# Reshaping a minibinder against CEBPZ opposite strand

Our target is CEBPZ opposite strand, a protein from the bony vertebrates, Euteleostomi. The site is a largely hydrophobic, helical surface, with a long stretch of aliphatic side chains, a glutamate partway along, and an aromatic patch at one end.

Here is the target: MSPRPLEPLARRLMKGVVMVELLGVFGAYFLFHRMNNSQEFRSSMNTRFPSVLEVYYQSNEWAGIYGIRERDQEAWAAKRD

And here is our starting design, an 84-residue minibinder: QQEEEEEEEEEIEELRELIEILKQAIEFASAFAEAATEFAKHLPGPIHNFVPAIIEIESEILQETMERIVEELEEVLEEIEEEQ

Every structure and binding effect we discuss is predicted by computation, not measured.

The binder's first helix lies along target residues L6 to L22. Its second meets the target from V17 to M35 and again from V52 to I65. We compare each trial with the parent sequence, meaning the best design up to that point. Replacements always refer to the binder.

## Trial 1: I21F

We begin in the first helix, where binder I21 rests against target L6 and A10. Against the target, the I21F form is predicted to perform worse than the parent sequence. The ring keeps A10 but trades L6 for M14, while binder A25 and F32 lose target L13 and V18, respectively. The extra bulk probably disturbs how the helix sits.

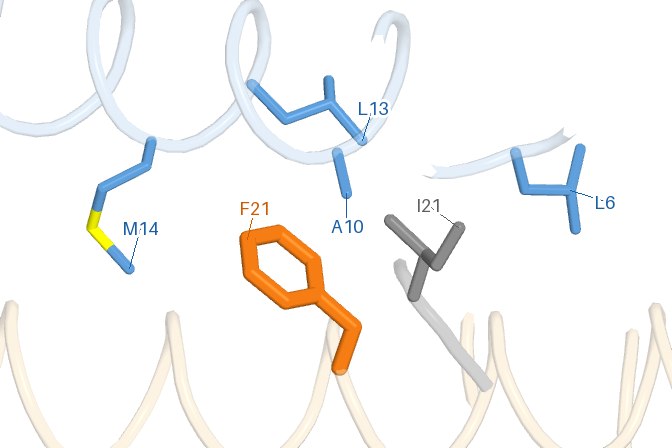
I21F beside target L6, A10, L13 and M14, with the old side chain gray, the new one orange and target residues blue. In every panel, a dashed line is a polar contact in that particular model; some don't hold up in repeat predictions, and the text doesn't count them.

## Trial 2: F50Y

Binder F50, in the second helix, sits in a pocket of target A28, L31, F32, M35, V52, V55 and Y56, and makes a backbone hydrogen bond with target S59. With tyrosine here, predicted binding suffers. The ring loses L31 and V52, and both F50's and binder N49's hydrogen bonds to S59 disappear. This greasy pocket seems to accommodate a hydroxyl poorly.

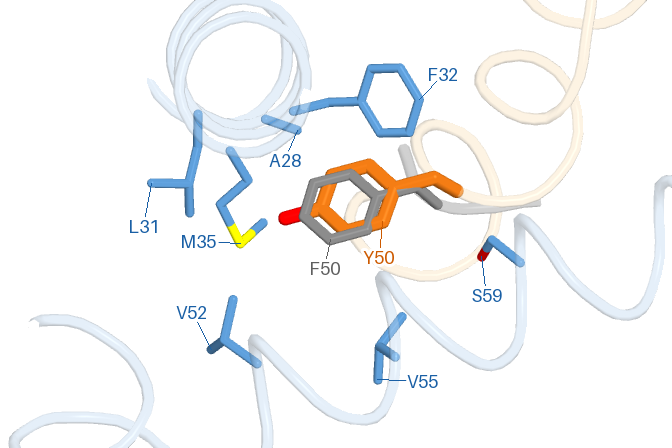
F50Y among target A28, L31, F32, M35, V52, V55 and S59.

## Trial 3: F50K

Now lysine replaces that same pocket-filling phenylalanine. F50K greatly weakens predicted binding, and the binder can no longer be placed reliably, so we have no new contacts to read. Losing the ring and bringing a charge into hydrophobic surroundings are both likely to be costly.

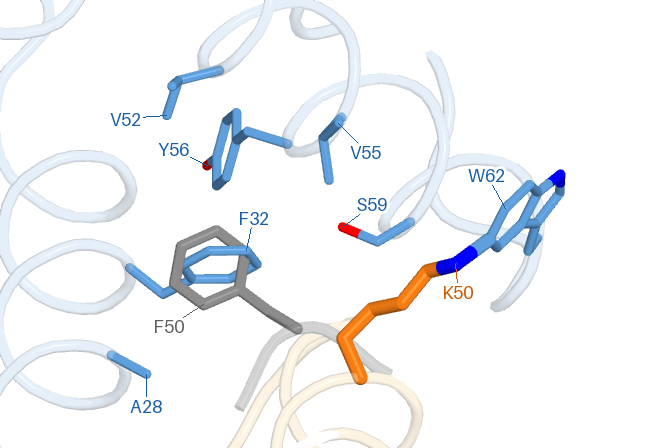
F50K with target A28, F32, V52, V55, Y56, S59 and W62.

## Trial 4: F50I, A53K and E58W

Alongside F50 in its pocket, we change binder A53, which grazes target V55, and binder E58, which lies near the like charge of target E21. These replacements make the binder engage far worse in the prediction, with no dependable arrangement. Isoleucine may fill the pocket poorly, but we cannot separate the three effects.

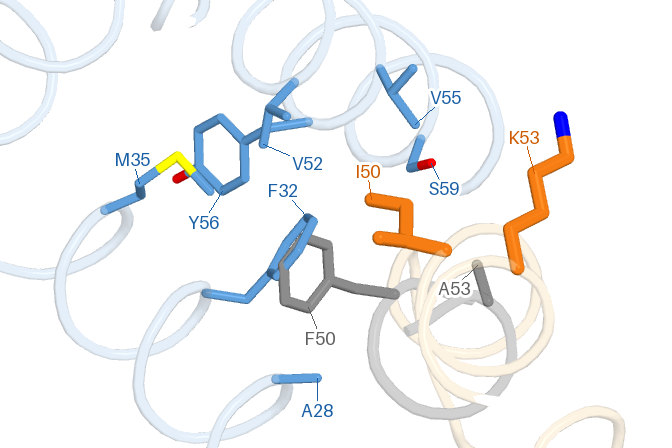
F50I and A53K with target A28, F32, M35, V52, V55, Y56 and S59.

## Trial 5: E17V, A25F and P46L

Binder E17 brushes target P5 and L6, binder A25 nestles against target L13 and M14, and binder P46 meets target F32, N60, A63 and I65. With all three replaced, the target is expected to be engaged far worse than by the parent sequence. The binder's position becomes uncertain. Crowding at 25 or the loss of proline could contribute, though neither is isolated.

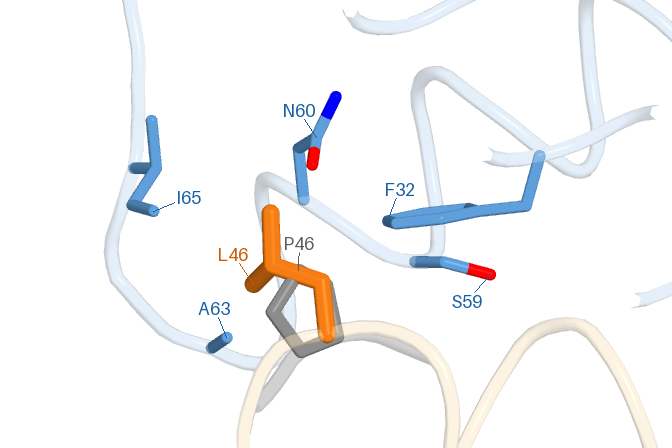
P46L with target F32, S59, N60, A63 and I65.

## Trial 6: P46M, V51F and E58Q

Here we change binder P46, beside target F32 and I65; binder V51, against target A28; and binder E58, near target E21. The combination sharply weakens predicted affinity and yields no trustworthy complex. A ring may be too large for the valine's space, but the other replacements could also be responsible.

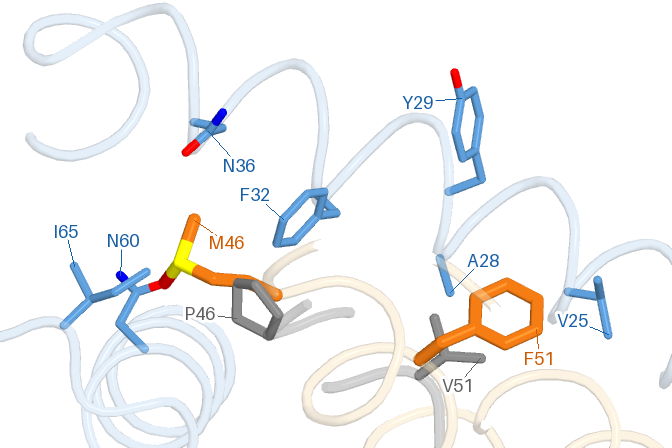
P46M and V51F with target V25, A28, Y29, F32, N60 and I65.

## Trial 7: A36L

Back in the first helix, binder A36 only just reaches target V25. The A36L form is predicted to perform better than the parent sequence. Leucine lies against both V25 and target E21, binder A33 gains a backbone hydrogen bond with E21, and binder E58 no longer sits close to that charge. The longer side chain probably fills space that alanine leaves empty. We carry A36L forward.

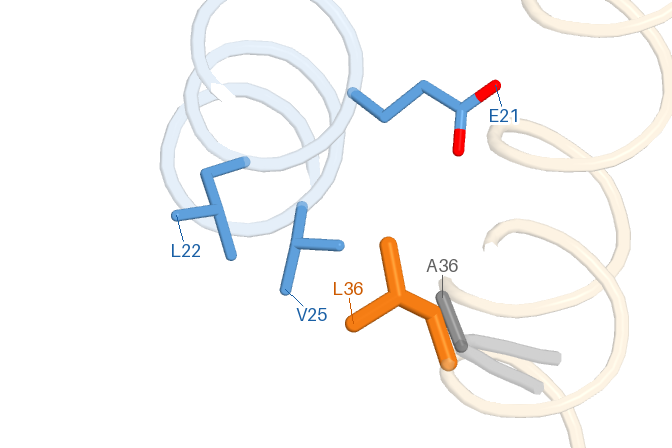
A36L beside target E21, L22 and V25.

## Trial 8: I55L

Binder I55 leans on target V25. When it becomes leucine, predicted binding is essentially unaffected. Leucine keeps V25, and binder L36 picks up target L22, but binder S59 loses its hydrogen bond to target E21. These changes may offset one another, and we keep isoleucine.

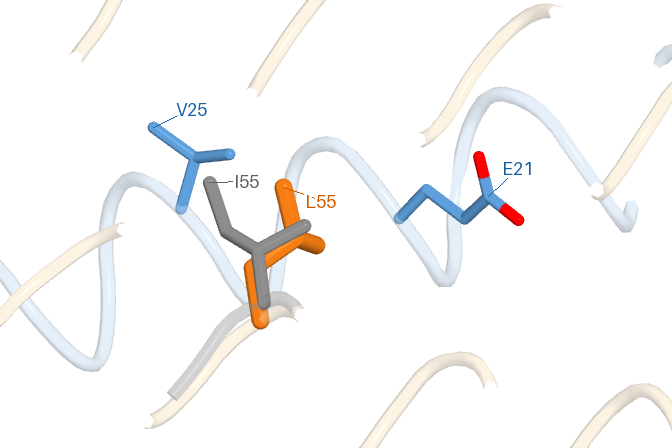
I55L beside target E21 and V25.

## Trial 9: A33D

Binder A33 has that backbone hydrogen bond with target E21. A33D weakens binding in the prediction. The bond is gone, the aspartate puts a negative charge beside E21, and binder E58 is again close to it too. Repulsion among these carboxylates is the likely explanation.

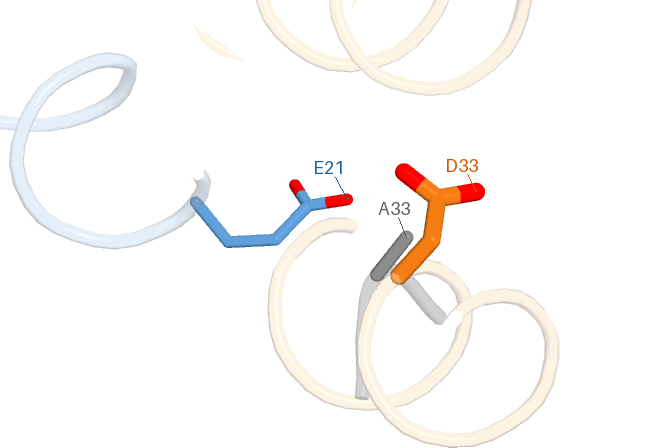
A33D beside target E21.

## Trial 10: E14Q, F50L and L62A

Binder E14 skims target P5 and L6, F50 occupies its pocket, and binder L62 lightly meets target V17, V20 and E21. Together, the replacements make the modelled binding far worse, leaving no credible placement. Two hydrophobic side chains shrink at once, which may remove too much packing, but we cannot assign the loss to either.

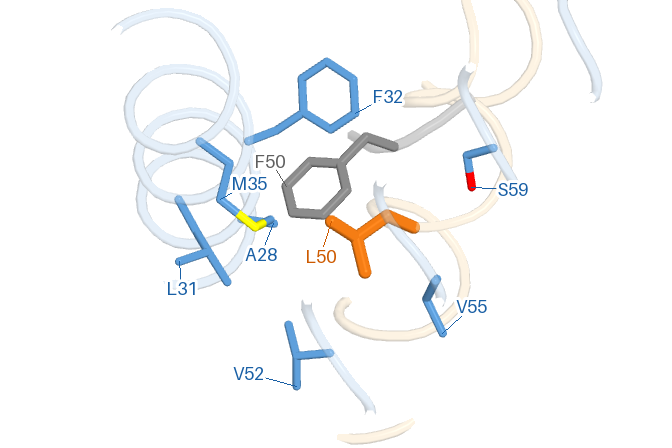
F50L among target A28, L31, F32, M35, V52, V55 and S59.

## Trial 11: A25L, A29V and F50Q

Binder A25 lies against target L13 and M14, binder A29 is marginally in touch with target V17 and E21, and F50 fills the pocket. With these replacements in place, predicted engagement is far worse than for the parent sequence, and the complex is unresolved. A polar amide in the pocket is one suspect, and crowding along the first helix is another.

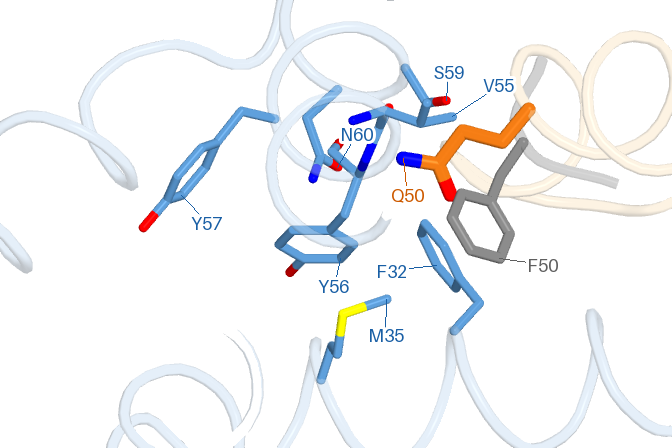
F50Q, laid onto the earlier design's pose, with target F32, M35, V55, Y56, S59 and N60.

## Trial 12: F28M, L36M and F50L

Binder F28 covers target M14, V17 and V18, binder L36 meets target E21 and V25, and F50 is again in its pocket. This set greatly lowers predicted affinity, with no reliable binding geometry. All the new side chains are hydrophobic, so greasiness alone appears insufficient. Shape probably matters, though we cannot say at which position.

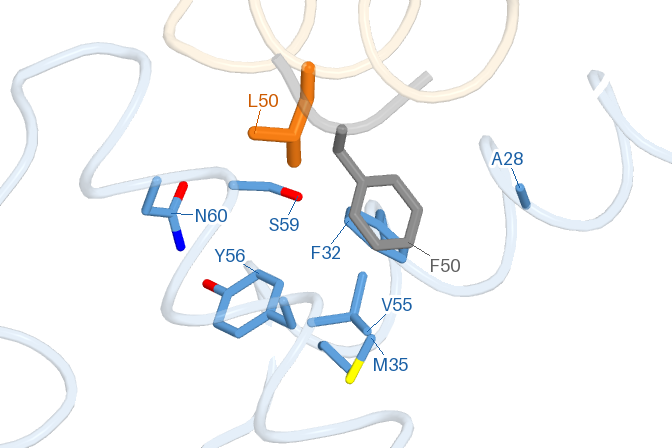
F50L with target A28, F32, M35, V55, Y56, S59 and N60.

## Trial 13: F28K, A33S and I47E

We change binder F28, over target M14, V17 and V18; binder A33, hydrogen-bonded to target E21; and binder I47, against target Y29 and F32. This form is predicted to perform worse than the parent sequence. Lysine retains only M14, and serine scarcely reaches E21. Glutamate keeps Y29 and F32 and adds a hydrogen bond to target H33. The lost contacts at 28 and 33 may outweigh that gain.

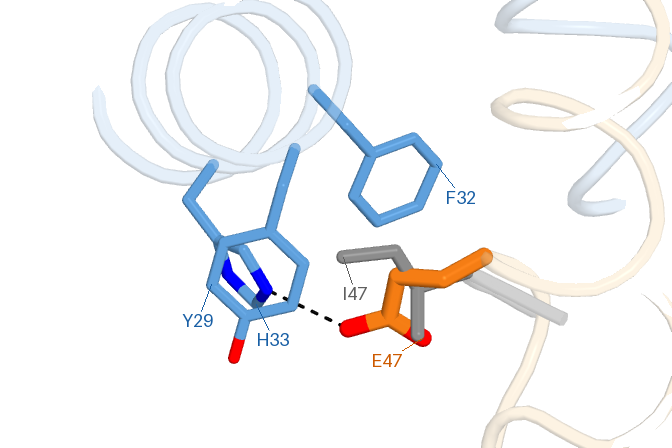
I47E beside target Y29, F32 and H33.

## Trial 14: V51N

Binder V51, next to the pocket phenylalanine, rests on target A28. With asparagine here, predicted binding suffers badly, and no convincing complex emerges. Valine's contact looks modest, but a polar amide may be hard to bury in this snug, nonpolar spot.

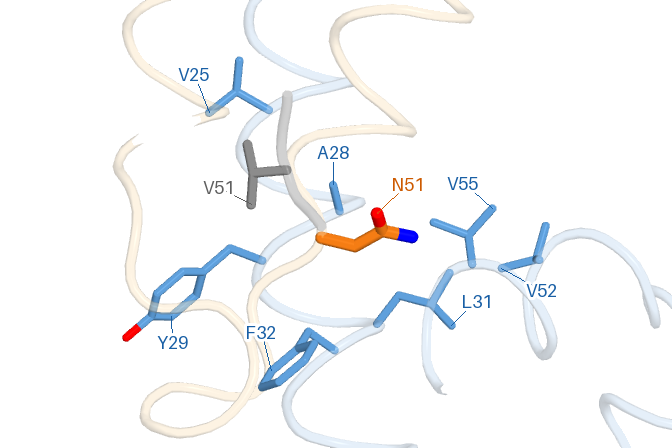
V51N, laid onto the earlier design's pose, with target V25, A28, Y29, L31, F32, V52 and V55.

## Trial 15: I47E

Now we change only binder I47, which touches target Y29 and F32. I47E improves predicted binding. The glutamate's carbon chain appears to preserve the aromatic contacts while its carboxylate hydrogen-bonds to target H33. This suggests that the loss in trial 13 comes from F28K, A33S or both. I47E joins A36L in the parent sequence.

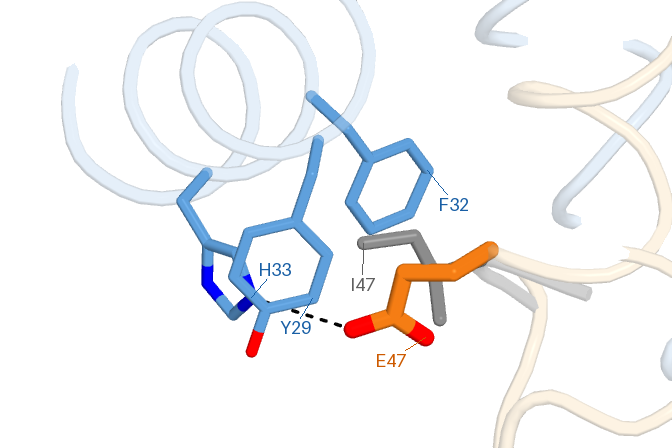
I47E with target Y29, F32 and H33.

## Trial 16: I55L

We revisit binder I55, against target V25, in the updated parent sequence. Leucine makes the binder engage about the same in the prediction. It keeps V25, while binder L36 gains target L22 and binder V51 gains target Y29. Binder S59 again loses its hydrogen bond to target E21. Either isomer seems to serve, and isoleucine stays.

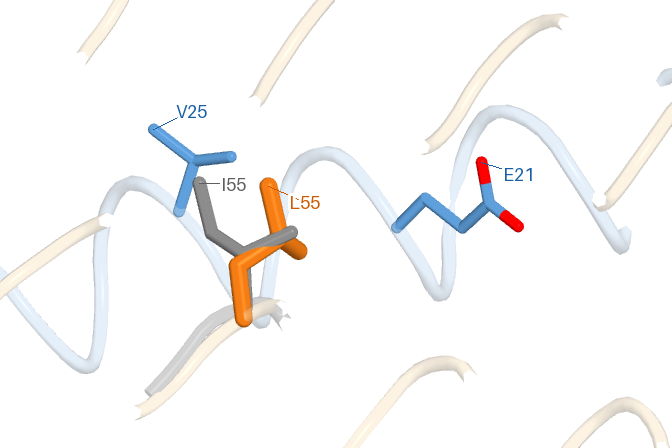
I55L with target E21 and V25.

## Trial 17: P46A

Binder P46, at the start of the second helix, contacts target F32, N60, A63 and I65. With P46A in place, the target is predicted to be engaged worse than by the parent sequence. Alanine holds F32 and N60 but loses A63 and I65. Proline's ring probably supplies both reach and a well-defined backbone shape.

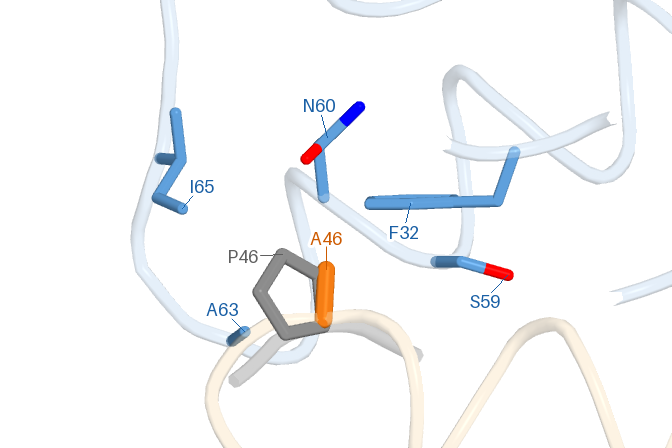
P46A with target F32, S59, N60, A63 and I65.

## Trial 18: E14T

Binder E14 makes only glancing contact with target L6. E14T leaves predicted affinity about as it is. Threonine touches L6 just as lightly, so this position seems to lie at the fringe of the interface. We keep the glutamate.

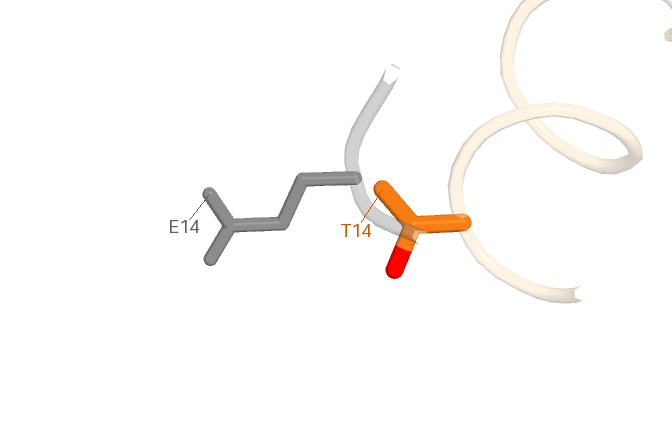
E14T, with no target residue close enough to be drawn.

## Trial 19: K23R, Q24A and E58N

Binder K23 has no persistent target contact, binder Q24 grazes target M14, and binder E58 presses against the like-charged target E21. This form is predicted to perform better than the parent sequence. Positions 23 and 24 remain as peripheral as before. N58 hydrogen-bonds to the backbone of target V20, and binder L62 settles against target V17 and V20. Trading repulsion for a hydrogen bond is a plausible reason, although E58N is not tested alone. We carry all three forward.

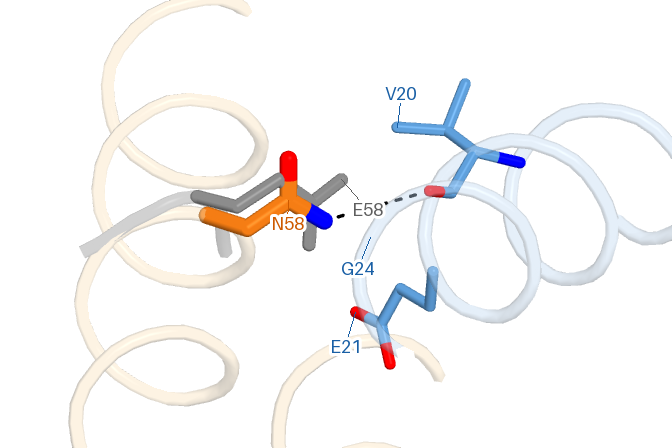
E58N beside target V20, E21 and G24.

## The resulting design

The best design overall carries K23R, Q24A, A36L, I47E and E58N. It is predicted to bind far better than the starting design, with a confidently modelled interface.

Its sequence is: QQEEEEEEEEEIEELRELIEILRAAIEFASAFAEALTEFAKHLPGPEHNFVPAIIEINSEILQETMERIVEELEEVLEEIEEEQ

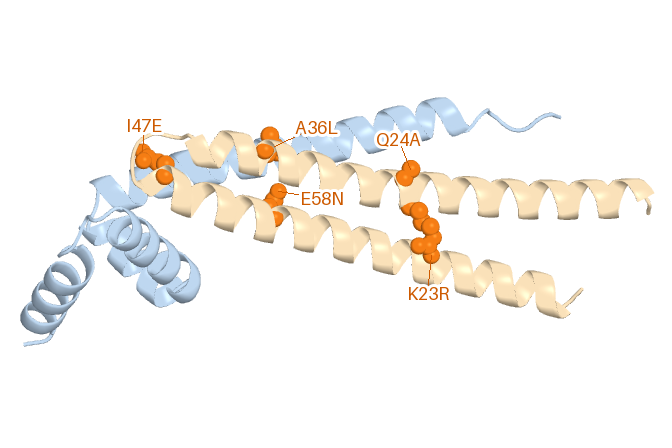
The whole final complex, with the target pale blue, the binder pale orange and the side chains that differ from the start as orange spheres.

## What this target wants from a binder

The predictions favor a hydrophobic core centered on binder F50, in the pocket running from target A28 to Y56. Every variant that replaces this phenylalanine fares worse, including tyrosine and lysine on their own. Beside it, they favor a small nonpolar valine at binder position 51 over asparagine, and proline at 46, whose ring reaches target I65.

Along the first helix, binder I21, A25, F28 and F32 cover the target's aliphatic stretch. Isoleucine is preferred to phenylalanine at 21, while the evidence for A25 and F28 comes only from combined replacements. Binder position 36 benefits from leucine against target V25, and position 55 accepts isoleucine or leucine.

At the margins, the predictions favor polar groups that have a partner: binder E47 with target H33, N49 with target S59, S59 with target E21, and probably N58 with the backbone of target V20. They argue against polar side chains in the hydrophobic core, and against negative charge beside target E21, most clearly at binder position 33.